Changes to a nanobody against a DUF2200 domain-containing protein

The target is a DUF2200 domain-containing protein from Sphingobacteriaceae.

Target sequence: MDNTRVYKMSFAGVYPHYIQKAEKKGRTKAEVDEIIYWLTGYDEDALQQHLDDKTNFETFFAQAPQINPNVSKITGVICGYRVEEIEDKLMQKIRYLDKLVDELAKGKTMEKILRK

Starting nanobody, numbered sequentially along the chain: QVQLVESGGGSVQAGGSLRLSCAASGYTISKYSMAWFRQAPGKGDERVAVIGPGGGSTNYADSVKGRFTISQDNAKNTVYLQMNSLKPEDTALYYCASLYGGTTPVIFDNWGQGTQVTVSS

Folding the sequences together gives this model.
Amino acid sequence: MDNTRVYKMSFAGVYPHYIQKAEKKGRTKAEVDEIIYWLTGYDEDALQQHLDDKTNFETFFAQAPQINPNVSKITGVICGYRVEEIEDKLMQKIRYLDKLVDELAKGKTMEKILRK
Amino acid sequence: QVQLVESGGGSVQAGGSLRLSCAASGYTISKYSMAWFRQAPGKGDERVAVIGPGGGSTNYADSVKGRFTISQDNAKNTVYLQMNSLKPEDTALYYCASLYGGTTPVIFDNWGQGTQVTVSS
């Protein structure tokens, strides 16, 4: 599996699709943003700056202030494979985001999504 | 071995049409979400069109709505992009992607090498 194209895609090019996925199920942009803040340690200004700069996925995660240590509690299947078993660490972080937004779209509460 | 191979690219004058094909091998596309992306010179990748598993749903970028149509032929294991009313700004490398199942996938897994489309004014 060659993931290099995904790594070079801009986060801003993908971010609207996460918002659309959530909103289709009655959840909000604010909830998606809270997931991103939890996952990466970014705040609102930093996220917006990366969106404005069209930062690619590789750089977006590399510059994250702190990947939340409780990501180890994110388990289960997304897109046909178990997220905890993904070996490529950058791809795993991307699929963490996918998994958490999928949980939001399926109606899970923010308290349960944002592992403590 | 899973492969996606695009074809049908070429040069065409503005206002013209092209149909791109994406032949899949190593798996059956009916259980996958399929998408077309494009990369114009000096620009980032843009998701142009998505078709859901079994052909049940489609989604288009605003820049191509009404002009482009994604479709699939499960018997030929092939996804198509019909491009009508082409504009010079549609010039790009077009490539297809797939993702298993994916009830609303955002990041795709398998990628083709692409086929060049050039639209002259």
């Amino acid at each position: 599996m060659d993931n290099t194209r995904v790594y070079k895609m801009s986060f801003a090019g993908v971010y609207p699709h996460y918002i659309q996925k959530a909103e289709k199920k009655g959840r909000t942009k604010a909830e998606v943003d809270e997931i991103i803040y939890w996952l990466t340690g970014y705040d609102e200004d930093a996220l917006q700056q990366h969106l404005d700069d069209k930062t690619n996925f590789e750089t977006f995660f590399a510059q994250a202030p702190q990947i939340n240590p409780n990501v180890s509690k994110i388990t289960g299947v997304i897109c046909g494979y178990r997220v905890e078993e993904i070996e490529d660490k950058l791809m795993q972080k991307i699929r963490y985001l996918d998994k958490l937004v999928d949980e939001l779209a399926k109606g899970k509460t923010m308290e349960k999504i944002l592992r403590k | 071995q899973v492969q996606l191979v695009e074809s049908g690219g070429g040069s065409v004058q503005a206002g013209g049409s092209l149909r791109l094909s994406c032949a899949a091998s190593g798996y059956t596309i009916s259980k996958y979400s399929m998408a077309w992306f494009r990369q114009a010179p000096g620009k980032g990748d843009e998701r142009v069109a998505v078709i859901g598993p079994g052909g049940g749903s489609t989604n288009y970028a605003d820049s191509v709505k009404g002009r482009f149509t994604i479709s699939q032929d499960n018997a030929k294991n092939t996804v198509y992009l019909q491009m009508n009313s082409l504009k010079p700004e549609d010039t790009a490398l077009y490539y297809c992607a797939s993702l298993y199942g994916g009830t609303t996938p955002v990041i795709f897994d398998n990628w083709g090498q692409g086929t060049q489309v050039t639209v002259s004014s």

All structures and binding effects described here are computed predictions, and none has been measured.

Trial 1. Leu99Phe and Val106Pro alter CDR3, where Leu99 rests against target Cys79 and Val106 against the target's helical Val14, His17 and Tyr18. The pair is predicted to be deleterious. The variant has no reliable placement on the target. Phenylalanine may be too bulky, or proline may distort the backbone.

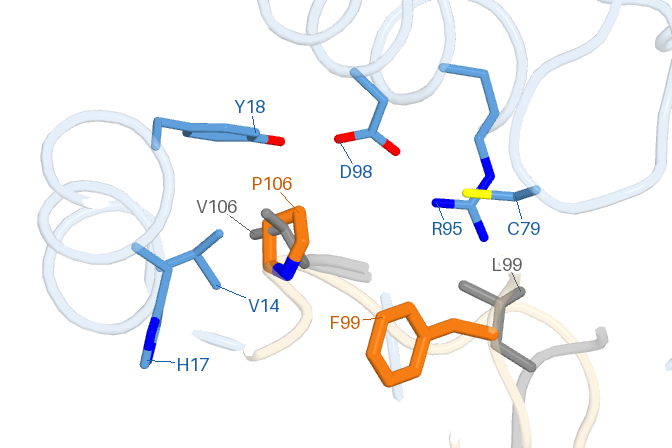
Val106Pro and Leu99Phe near target Val14, His17, Tyr18 and Cys79, with old side chains gray, new ones orange and target residues blue. In every panel, a dashed line is a polar contact in that particular model; the text follows the consensus of the predictions, so the two can differ.

Trial 2. Leu99Phe now comes with Tyr100Asp, replacing the leucine on target Cys79 and a tyrosine that grazes Cys79 and Gly80. Computed binding goes down, and the complex is again uncertain. The shared phenylalanine is a suspect, though a carboxylate may also suit this uncharged stretch of target loop poorly.

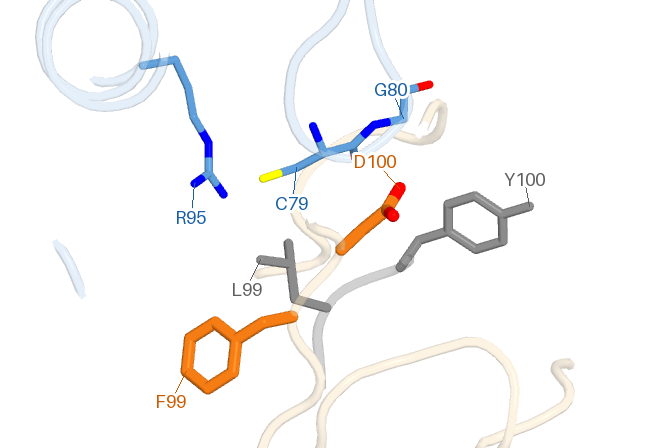
Tyr100Asp and Leu99Phe, overlaid on the earlier pose, near target Cys79, Gly80 and Arg95.

Trial 3. Lys31Asn in CDR1 and Gly56Ser in CDR2 replace residues with no steady target contact. They accompany Thr103Asp and Thr104Asp in CDR3, whose threonines brush target Asp102 and lie against target Lys21, respectively. The set is predicted to be beneficial and becomes the baseline. Asp104 forms a salt bridge with target Lys24, and Asp103 makes a backbone hydrogen bond with Lys21, while Asn31 and Ser56 remain out of contact. Negative charge beside these lysines plausibly helps, despite Asp103 sitting near the like-charged target Asp102, but no change is tested alone.

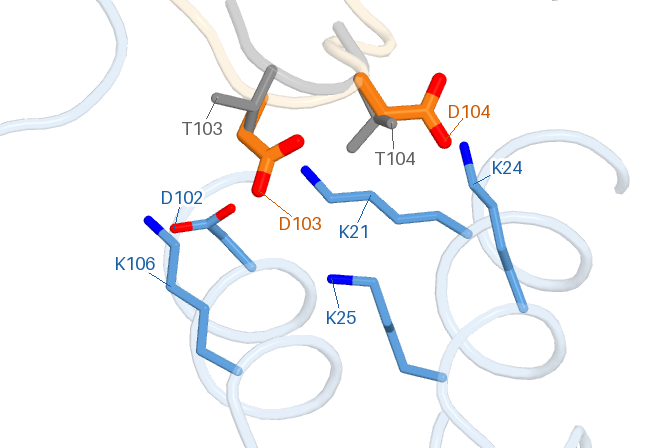
Thr103Asp and Thr104Asp near target Lys21, Lys24, Lys25, Asp102 and Lys106.

Trial 4. Tyr100Phe and Asp109Tyr both fall in CDR3. In the baseline, Tyr100 lies on target Cys79 and Gly80, while Asp109 touches target Met1 and Tyr81, hydrogen-bonds to Tyr81 and pairs with Arg95. Predicted binding drops sharply, with no dependable pose. Losing the carboxylate seems costlier than losing a hydroxyl, since tyrosine cannot replace the salt bridge.

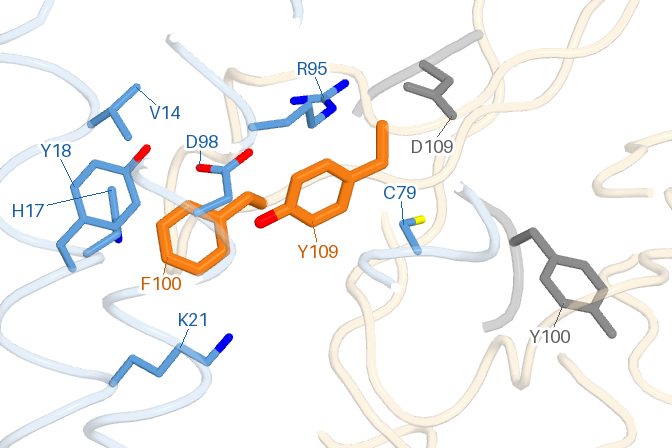
Asp109Tyr and Tyr100Phe, with target Tyr18, Cys79, Arg95 and Asp98.

Trial 5. Asp104Thr removes the partner of target Lys24. Ile107Thr replaces a CDR3 residue nestled among target Val6, Val14, Phe57, Ile94, Arg95 and Asp98, with a backbone hydrogen bond to Arg95. By the model, this variant is far less likely to bind, and its position is unresolved. The starting design accommodated Thr104, so the likelier cause is a smaller, polar residue at the largely hydrophobic 107 site.

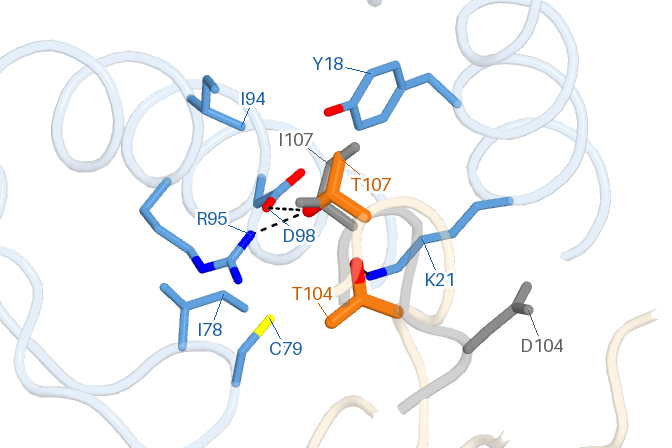
Ile107Thr and Asp104Thr, with target Tyr18, Lys21, Ile94, Arg95 and Asp98.

Trial 6. Leu99Phe, Asp104Tyr, Ile107Ala and Asp109Gly together alter the contact with target Cys79, the salt bridges to Lys24 and Arg95, and the packing around Phe57. They are predicted to be severely damaging. No trustworthy complex emerges. Two charges and most of the isoleucine side chain go at once, so the blame cannot be divided.

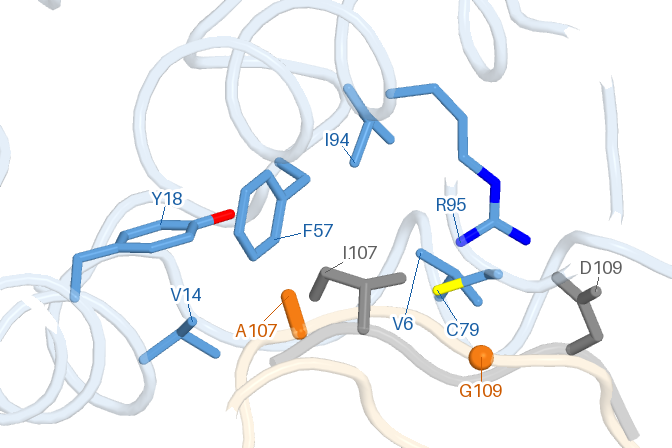
Ile107Ala and Asp109Gly, with target Val6, Val14, Phe57, Ile94 and Arg95.

Trial 7. Asp104Glu lengthens the acid facing target Lys24, and Ile107Phe puts a ring where isoleucine meets target Val6, Phe57 and Ile94. Computed binding falls steeply, leaving the pose in doubt. Glutamate keeps the charge, which suggests that the trouble lies at 107, where shape may matter as much as hydrophobicity.

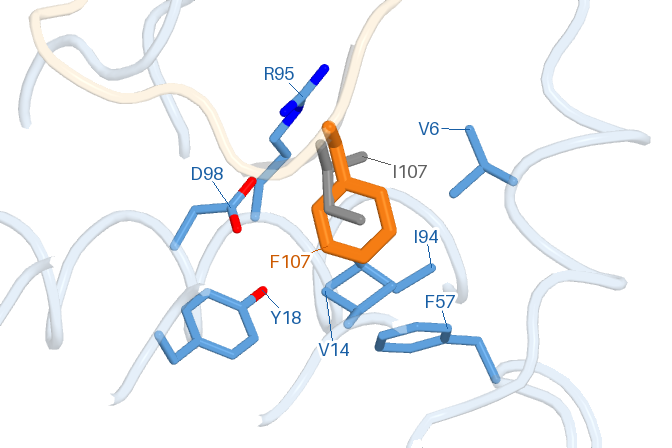
Ile107Phe among target Val6, Val14, Tyr18, Phe57 and Ile94.

Trial 8. Gly102Val and Phe108Asp change two CDR3 residues with only glancing contacts, the glycine with target Cys79 and the phenylalanine with Val6 and Arg95. The pair is predicted to diminish binding greatly, and the model cannot place the variant reliably. Such light contacts do not explain the loss. Either residue might instead support the shape of CDR3.

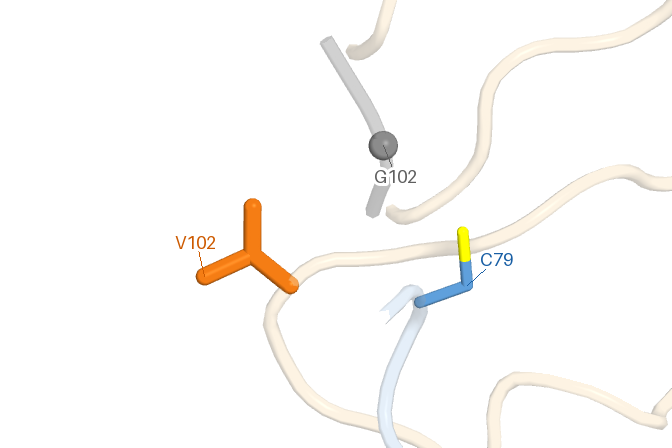
Gly102Val, overlaid on the earlier pose, beside target Cys79.

Trial 9. Pro105Arg replaces a CDR3 proline with no steady target contact, and Phe108Asp again replaces the ring skimming target Val6 and Arg95. The predicted effect is strongly deleterious, with no settled pose. Direct contacts again say little, but the recurring Phe108Asp hints that the ring has a structural role. Removing proline could also loosen the loop.

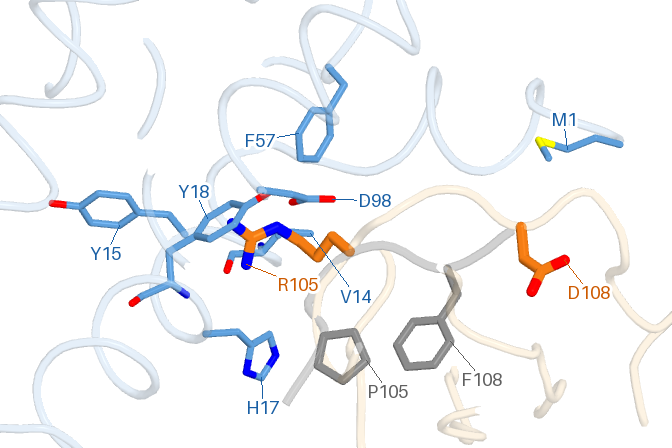
Pro105Arg and Phe108Asp, overlaid on the earlier pose, with target Val14, His17, Tyr18 and Phe57.

Trial 10. Asp104Trp exchanges the acid paired with target Lys24 for a large ring, and Phe108Tyr adds a hydroxyl to the residue at the edge of target Val6 and Arg95. Computed binding goes far down, and the arrangement is uncertain. Tryptophan forfeits the salt bridge and may crowd the helix, though the hydroxyl could contribute too.

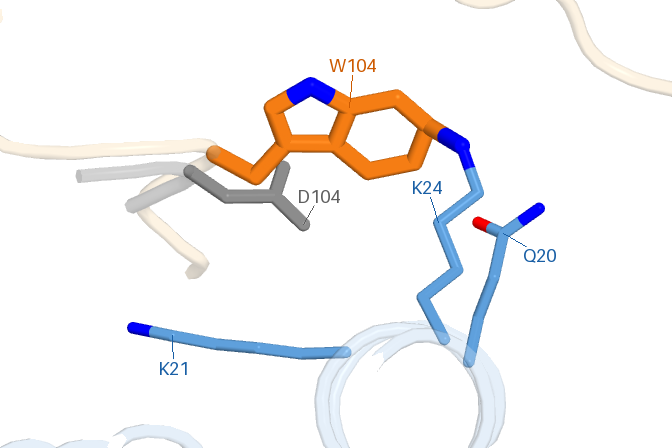
Asp104Trp near target Gln20, Lys21 and Lys24.

Trial 11. The changes are Tyr100Arg, Gly102Asn, Asp103Asn and Phe108Ile. Tyr100 covers target Cys79 and Gly80, Asp103 has the backbone hydrogen bond with target Lys21, and Gly102 and Phe108 touch the target only lightly. The variant is much less likely to bind, by the model, and lacks a credible pose. Added positive charge may be unwelcome near the target's lysines, or the loop may lose its shape.

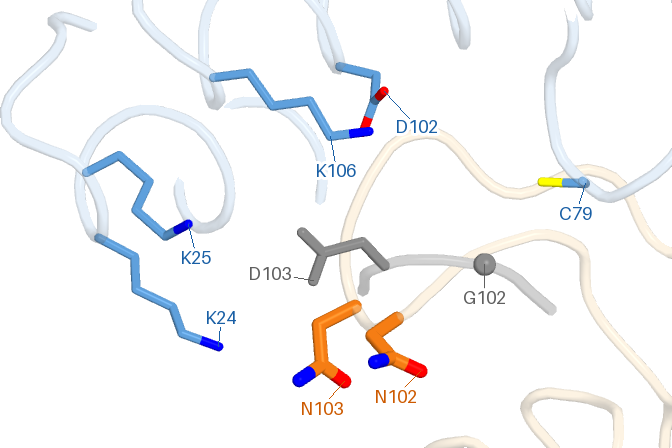
Asp103Asn and Gly102Asn, overlaid on the earlier pose, near target Lys24, Lys25, Cys79 and Asp102.

Trial 12. Leu99Lys puts a charge where leucine meets target Cys79, and Phe108Tyr returns at the fringe of target Val6 and Arg95. Together they are predicted to be highly damaging, with no convincing placement. Lysine is probably a poor match for a nonpolar contact, but both variants carrying Tyr108 have fared badly.

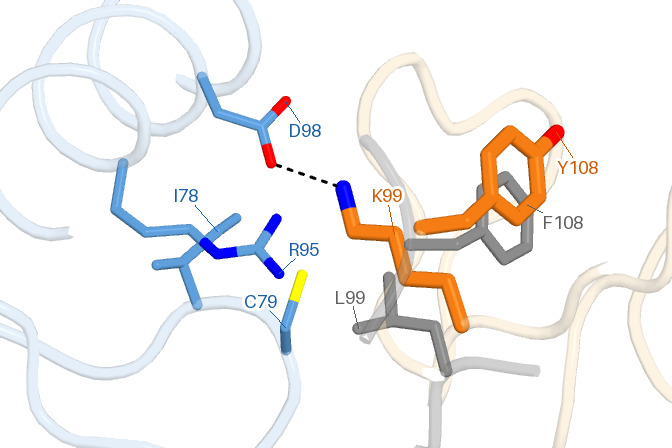
Leu99Lys and Phe108Tyr near target Ile78, Cys79, Arg95 and Asp98.

Trial 13. Leu99Val shortens the side chain on target Cys79, and Val106Met lengthens the one on target Val14, His17 and Tyr18. The pair is predicted to boost binding and becomes the baseline. Val99 still meets Cys79, and Met106 keeps Val14 and His17 but leaves Tyr18. Binder Ile107 also loses target Val14, and Asp109 loses its salt bridge to Arg95. These contacts do not explain the gain, although compact valine may fit better at 99.

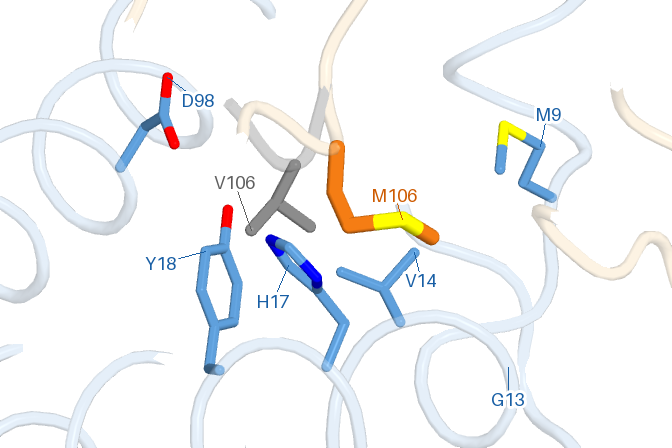
Val106Met near target Val14, His17 and Tyr18.

Trial 14. Val99Thr and Ile107Asn introduce polar groups where valine touches target Cys79 and isoleucine sits among target Val6, Phe57, Ile94, Arg95 and Asp98. Computed binding plunges, and no pose can be trusted. Every replacement of Ile107 has accompanied a large predicted loss, which points to that position, although Thr99 may add to it.

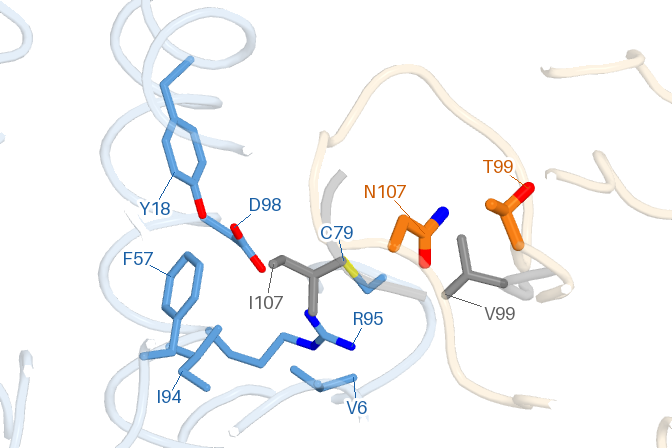
Ile107Asn and Val99Thr, with target Val6, Phe57, Cys79, Ile94 and Arg95.

Trial 15. Gly52Ser changes a CDR2 residue with no steady target contact, while Met106Val restores valine where methionine lies on target Val14 and His17. This is predicted to be highly advantageous and is carried forward as the baseline. Val106 meets His17 and Tyr18, Asp104 gains a backbone hydrogen bond with target Lys21, and Asp109 recovers its salt bridge to Arg95. Ser52 still makes no steady contact. Valine may seat CDR3 better, but the variant differs from the trial 3 design only by Val99 and Ser52, so one or both of those appear to help.

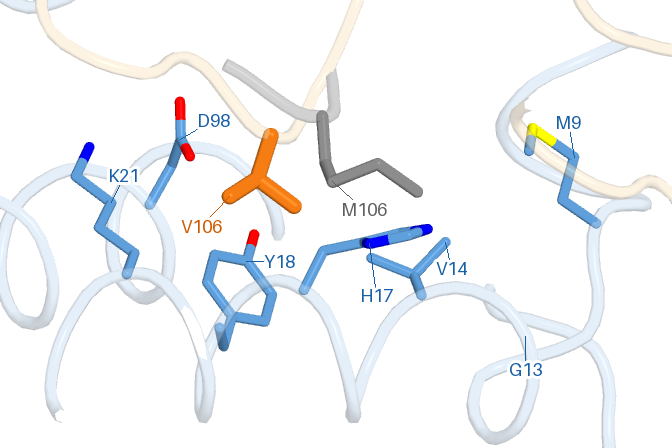
Met106Val near target Val14, His17, Tyr18 and Lys21.

Trial 16. Asn59Leu in CDR2 joins Asp104Glu, Pro105Leu and Val106Ile. Asn59 grazes target Lys24, Asp104 engages both Lys21 and Lys24, Pro105 brushes Cys79, and Val106 rests on His17 and Tyr18. Computed binding goes down, so the baseline stands. Leu105 now lies against Cys79, Ile106 additionally reaches Lys21, and Leu59 has no steady contact. Glu104 keeps the salt bridge and the packing on Lys21 but loses the backbone hydrogen bond, and Asp109 loses its hydrogen bond to target Tyr81. The larger side chains may shift the loop, trading polar contacts for less useful packing.

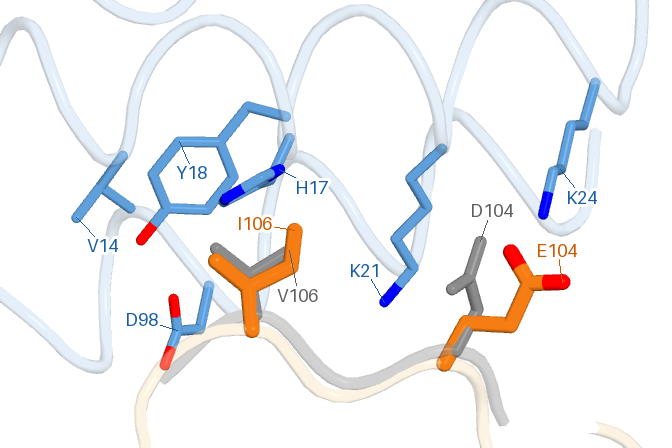
Val106Ile and Asp104Glu near target His17, Tyr18, Lys21 and Lys24.

The best design is that of trial 15, carrying Lys31Asn, Gly52Ser, Gly56Ser, Leu99Val, Thr103Asp and Thr104Asp. It is predicted to bind far better than the start, and its modelled interface is confident.

Final sequence: QVQLVESGGGSVQAGGSLRLSCAASGYTISNYSMAWFRQAPGKGDERVAVISPGGSSTNYADSVKGRFTISQDNAKNTVYLQMNSLKPEDTALYYCASVYGGDDPVIFDNWGQGTQVTVSS

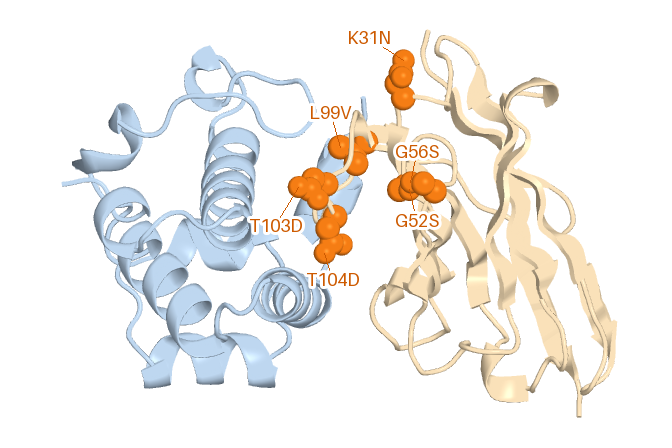
The final complex, with the target pale blue, the binder pale orange and side chains that differ from the start as orange spheres.

For this target, the predictions favor a CDR3 with closely fitted nonpolar side chains flanked by acids. Binder position 107 appears to want isoleucine against target Val6, Phe57 and Ile94. Compact valines suit 99, on target Cys79, and 106, on His17 and Tyr18, while Tyr100 covers Cys79 and Gly80. Aspartates are favored at 103 and 104, toward target Lys21 and Lys24, and at 109, toward Tyr81 and Arg95.

The framework contributes too, though no trial varies it. Binder Phe37, Asp45 and Trp111 meet target Met9, Tyr95 and Trp111 meet target Arg5, and Arg47 lies on target His17.

The predictions argue against smaller, polar or aromatic residues at 107, bulky or charged ones at 99, and removing the acids at 104 and 109. They also favor keeping Gly102, Pro105 and Phe108, despite their sparse contacts. All these changes were made in combination, so each single-position preference remains an inference.